The target is an HTH luxR-type domain-containing protein from the Patescibacteria group.

Target sequence: MIREIDRGEGGRTWYETVHGTSVRVTDSGSSLILTLQQLRILKLVLSHLKIREIARSLGIKPRSVQTSLYLAIEGNKELLGDIGEQRAFYLAVQAQIRGWLEDEFIYLMEEHLRAAKGKSN

Starting minibinder sequence: GAEKAKAVIEEYLAKYPKARRRFERLTAGVEDKREIMLIAAQIVDELPDDDDVEFPFEKLRNQ

Predicted starting complex, target first:
Amino acid sequence: MIREIDRGEGGRTWYETVHGTSVRVTDSGSSLILTLQQLRILKLVLSHLKIREIARSLGIKPRSVQTSLYLAIEGNKELLGDIGEQRAFYLAVQAQIRGWLEDEFIYLMEEHLRAAKGKSN
Amino acid sequence: GAEKAKAVIEEYLAKYPKARRRFERLTAGVEDKREIMLIAAQIVDELPDDDDVEFPFEKLRNQ
């Protein structure tokens, strides 16, 4: 299900619960598209946590964090343009500008995922 | 582009047969590389937490 959320100056935000197992969040221009797990990771990138610290905080392995960040970068290369360094941090800033890294927003996305899983059961 | 990226990801997912089948189903008829990469991200988020299988970062850089 696709829902529209107005998150201020960043334009309208859309989200979709994909097959009850993940959430995809995007803006109205599709300039940035991220999964919920990528948002959780980028929030910690914005807080300057290192890969191992992020992994420990989320209860996943460091390689899983690295893979998720790489796919976030590859899925949003047009937005990144010529940025050679700090690509993960730039994405985190872009997500924060859109309001996607706020605790309230993450909580809302988690609630939508939880509701979709319960409905599929 | 899209075809090579899909093949690289499918090779990586060979160790995860259920995930590979799901990836193939979700990417059937998809020609946009960006969409391929986003679907891959969703599939990878669902994988068992296993460090032994290395993601082929360099093969995808040439896309």

Every structure and binding effect described here is predicted by computation rather than measured.

## Mutant 1: D45→K

The parent, meaning the best design so far, is at first the starting minibinder. Its D45, in helix 3, hydrogen-bonds to target T35 and rests against target Q37. Would D45→K be preferred over the parent?

Prediction: No, the parent is expected to bind better. The mutant cannot be placed reliably, so its contacts are unknown. A long, positive lysine probably cannot stand in for the short hydrogen-bond acceptor.

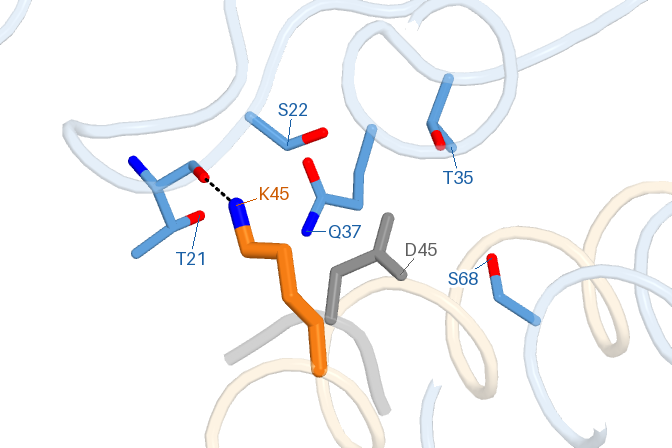
D45→K near target T21, S22, T35, Q37 and S68, with the old side chain gray, the new one orange and target residues blue. Here and below, any dashes link polar atoms that lie close in one sampled model; the text follows the consensus of the predictions, so the two can differ.

## Mutant 2: D45→L

Does D45→L, which replaces the same partner of target T35 and Q37 with a hydrophobic residue, improve affinity?

Prediction: No, computed affinity drops. The binding geometry is again uncertain. Leucine is close to aspartate in shape, which suggests that polar chemistry matters here.

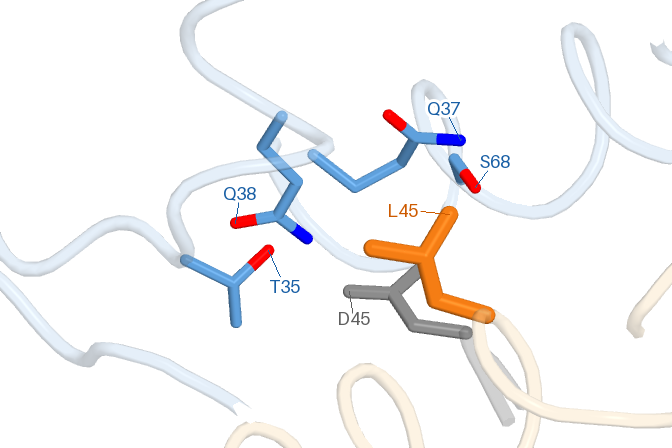
D45→L laid onto the parent's pose, with target T35, Q37, Q38 and S68.

## Mutant 3: K33→R

Binder K33, in helix 3, has no lasting contact with the target. Is K33→R a gain or a loss for binding?

Prediction: A modelled gain, and this mutant becomes the parent. R33 forms a salt bridge with target E74 and hydrogen-bonds to its backbone. Arginine's longer reach and broad guanidinium group likely allow this, outweighing the nearby positive charge of target K77.

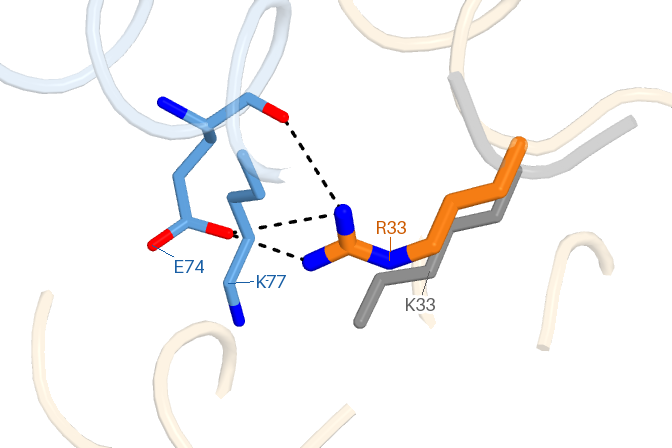
K33→R with target E74 and K77.

## Mutant 4: E35→D

Binder E35, in helix 3, makes a salt bridge with target R24. Does E35→D weaken binding?

Prediction: Yes, it is predicted to. D35 keeps the charge but holds no stable contact. Being a methylene shorter, it probably falls short of the arginine.

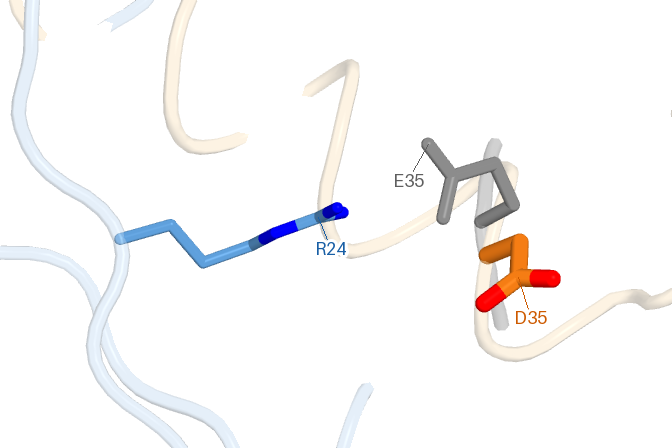
E35→D with target R24.

## Mutant 5: D51→E

Binder loop residue D51 lies against target K61 and makes a backbone hydrogen bond to target R63. How would you characterise the effect of D51→E?

Prediction: Neutral, with modelled binding about the same, so the parent stays. E51 only grazes target K61, and the hydrogen bond is gone. The contacts do not explain why this costs so little.

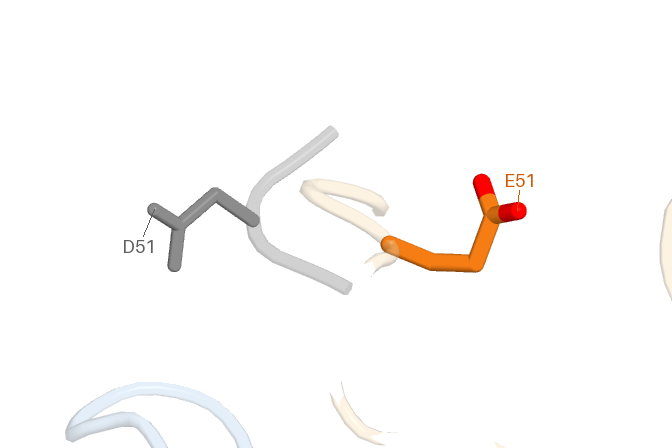
D51→E, with the parent laid onto the mutant's pose and no target residue near enough to draw.

## Mutant 6: L38→M

Binder L38, in helix 3, nestles against target R24 and I33. Will L38→M let the binder engage more strongly?

Prediction: No, it is expected to bind about as strongly, and leucine stays. M38 keeps those partners and also reaches target L34. Either hydrophobic side chain seems to cover this patch adequately.

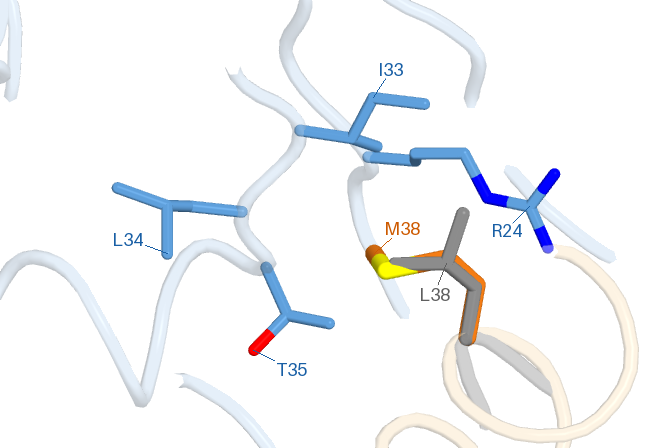
L38→M with target R24, I33, L34 and T35.

## Mutant 7: D45→S

Binder D45 still meets target T35 and Q37. Would D45→S, with its small polar side chain, be preferred over the parent?

Prediction: No, the parent is predicted to bind far better. No dependable pose emerges for the mutant. Since lysine, leucine and serine all do worse, the site probably needs aspartate's carboxylate and reach, beyond mere polarity.

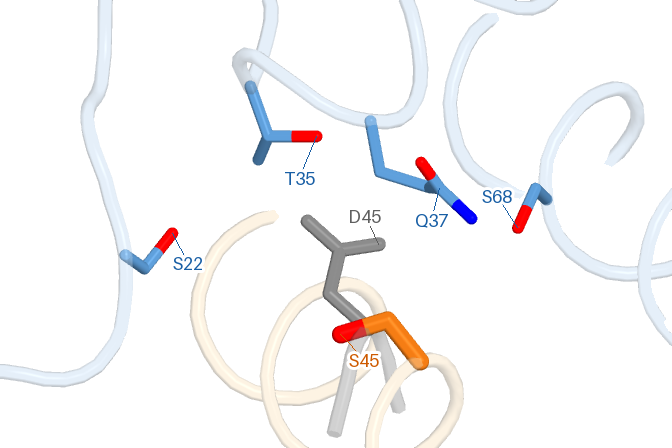
D45→S with target S22, T35, Q37 and S68.

## Mutant 8: L60→N

Binder L60, in helix 4, only brushes target E74. Does L60→N improve affinity?

Prediction: No, predicted affinity drops, and the mutant's placement is uncertain. So faint a contact hardly explains the loss. Leucine may support helix 4, whereas asparagine is polar and a poorer helix former.

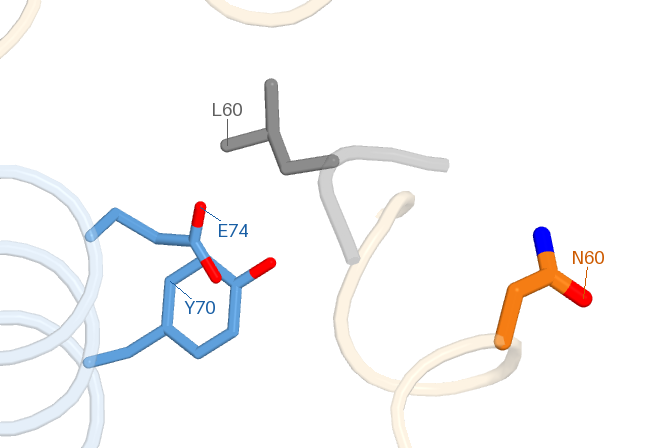
L60→N laid onto the parent's pose, with target Y70 and E74.

## Mutant 9: V53→L

Binder V53, in the loop, makes glancing contact with target R63. Is V53→L a gain or a loss?

Prediction: Seemingly neither; computed binding is a wash, and valine stays. L53 likewise just skims target R63, so the extra carbon apparently finds little to pack against.

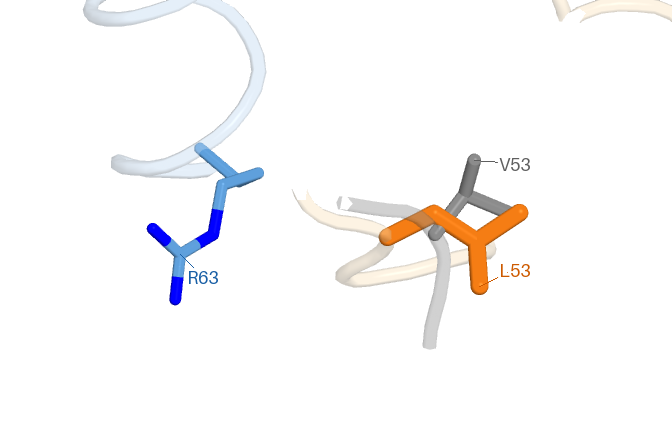
V53→L with target R63.

## Mutant 10: R33→Q

Binder R33 holds target E74 through a salt bridge and a hydrogen bond, close to target K77. Does R33→Q weaken binding?

Prediction: Yes, modelled binding weakens. Q33 makes no persistent contact. Neutral glutamine and positive lysine both fail to engage target E74, suggesting that arginine's charge and geometry work together.

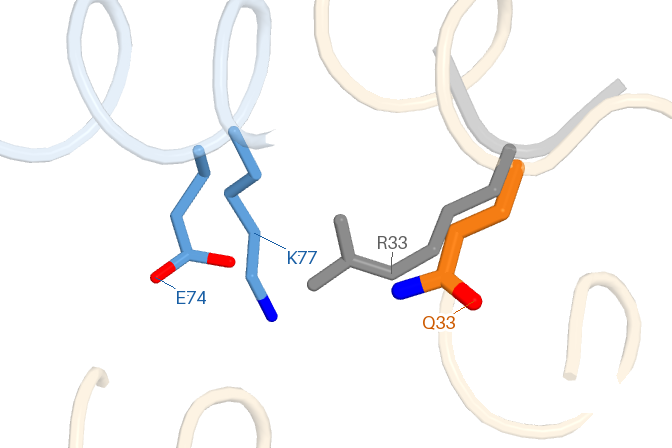
R33→Q with target E74 and K77.

## Mutant 11: F57→M

Binder F57, in helix 4, leans on target Y70. What is the effect of F57→M?

Prediction: Favourable, as computed binding improves, and M57 joins R33 in the parent. It contacts target Q66 as well as Y70, with a backbone hydrogen bond to the latter. Flexible methionine may follow the target helix more closely than a rigid ring can.

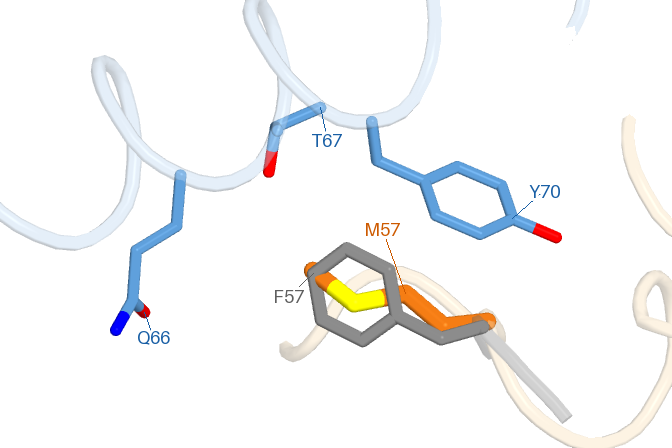
F57→M with target Q66, T67 and Y70.

## Mutant 12: F55→E

Binder loop residue F55 sits against target T67, Y70 and L71. Will F55→E let the binder engage more strongly?

Prediction: No, it is expected to bind far less strongly. E55 finds no lasting partner, the binder shifts, and its D49 loses contacts with target I60, K61 and S64. A charge likely suits this largely nonpolar patch poorly, leaving the loop without its anchor.

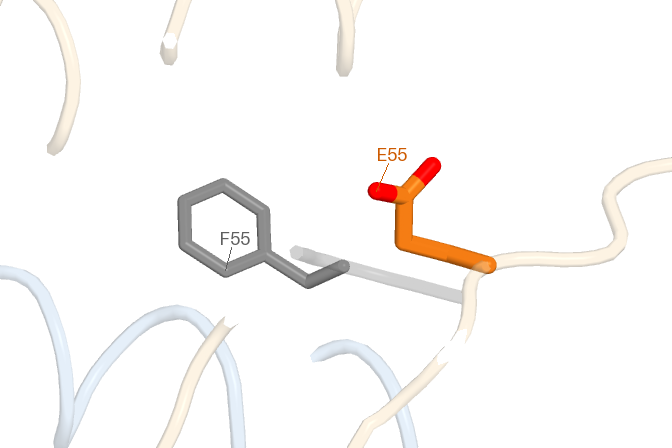
F55→E, with the parent laid onto the mutant's pose and no target residue near enough to draw.

## Mutant 13: L26→P

Binder L26, in helix 2, has no consistent target contact in this parent. Would L26→P be preferred?

Prediction: No, neither is predicted to bind better, and leucine stays. P26 also lacks a stable contact, while contacts around binder F55 and M57 rearrange. Proline usually disrupts helices, but this position may be peripheral enough for binding to tolerate it.

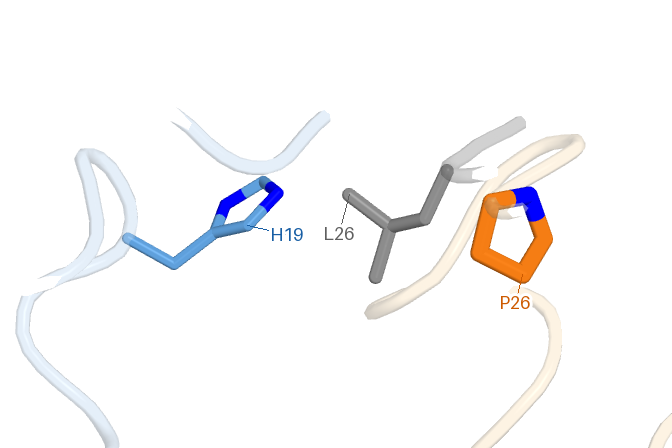
L26→P with target H19.

## Mutant 14: D51→E

In the parent carrying M57, binder D51 only lightly touches target K61 and R63. Does D51→E improve affinity in this setting?

Prediction: No, computed affinity drops. E51 grazes target K61 and S64. Binder D49 loses contacts with target I60 and the K61 backbone, and binder Q42 loses its hydrogen bond to target R24. These indirect losses may explain why a previously neutral mutation now hurts.

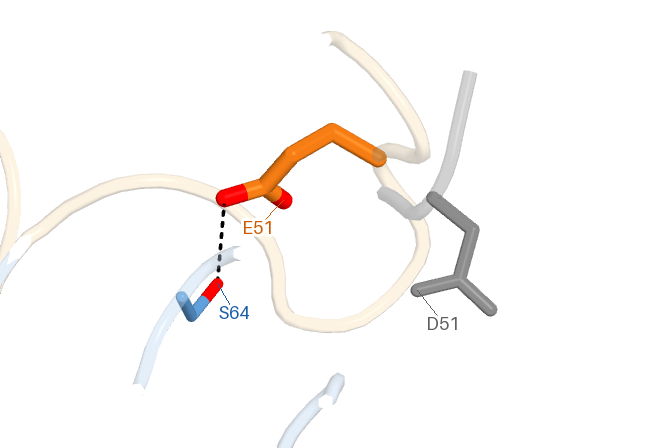
D51→E near target S64, with the parent laid onto the mutant's pose.

## Mutant 15: L38→S

Binder L38 now fits against target R24, I33 and G75. Is L38→S a gain or a loss?

Prediction: A modelled loss. S38 hydrogen-bonds to target R24 but gives up the packing, and binder R34 loses its contacts with target I33 and G75. Given that methionine is tolerated, hydrophobic bulk appears to be what counts.

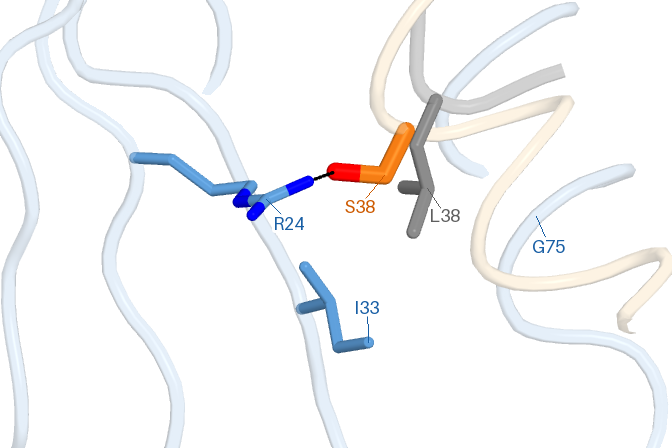
L38→S with target R24, I33 and G75.

## Mutant 16: V44→Y

Binder V44, in helix 3, touches target L71. Does V44→Y weaken binding?

Prediction: No, it greatly strengthens predicted binding, and the mutation is kept. Y44 spans target T67 and L71. Binder M57 also gains contact with target T67, and binder R61 with target Y70, although binder E54 loses a salt bridge to target R63. The large ring probably fills space that valine leaves open.

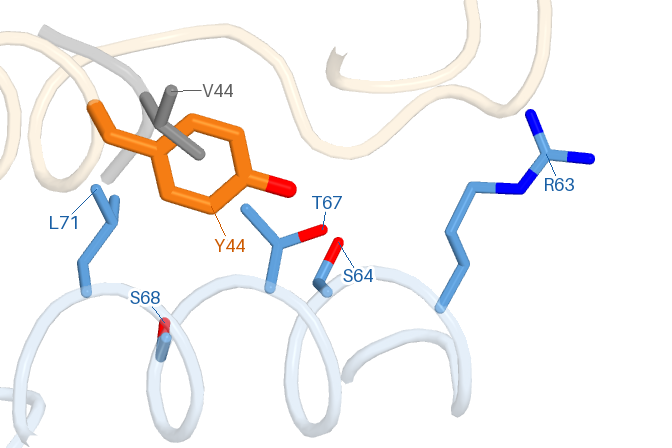
V44→Y with target R63, S64, T67, S68 and L71.

## The final design

The best design carries K33→R, V44→Y and F57→M. It is predicted to bind far better than the starting minibinder, with a confidently modelled interface.

Final sequence: GAEKAKAVIEEYLAKYPKARRRFERLTAGVEDRREIMLIAAQIYDELPDDDDVEFPMEKLRNQ

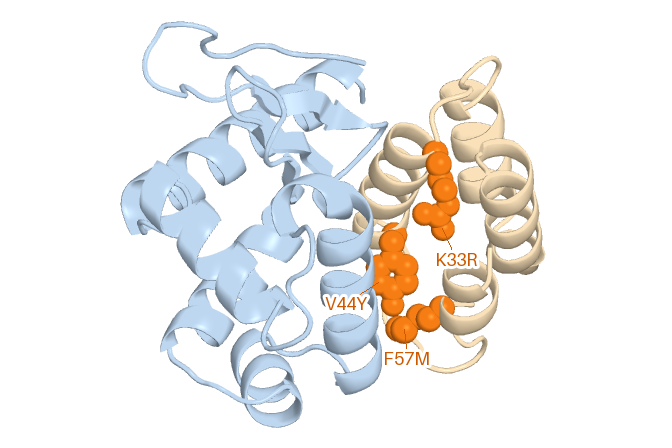
The whole final complex, with the target pale blue, the binder pale orange and side chains that differ from the start as orange spheres.

## What this target wants

The predictions favour broad packing along the target helix bearing Q66, T67, Y70 and L71. On the binder, that means aromatic residues at 44 and 55 and a flexible hydrophobe such as methionine at 57. They also favour leucine or methionine at 38, against target R24 and I33, and leucine over asparagine at 60.

Among the binder's polar contacts, they favour the appropriate charge at the appropriate length: arginine at 33 for target E74, glutamate at 35 for target R24, and aspartate at 45 for target T35 and Q37. Binder D49's hold on target I60, K61 and S64 also seems worth preserving, though it is never mutated directly.

The changes tried at binder positions 26 and 53 make little predicted difference. The predictions argue most strongly against glutamate at 55 and serine at 45. They also disfavour lysine or leucine at 45, shorter side chains at 33 and 35, a small polar residue at 38 and, once M57 is present, glutamate at 51.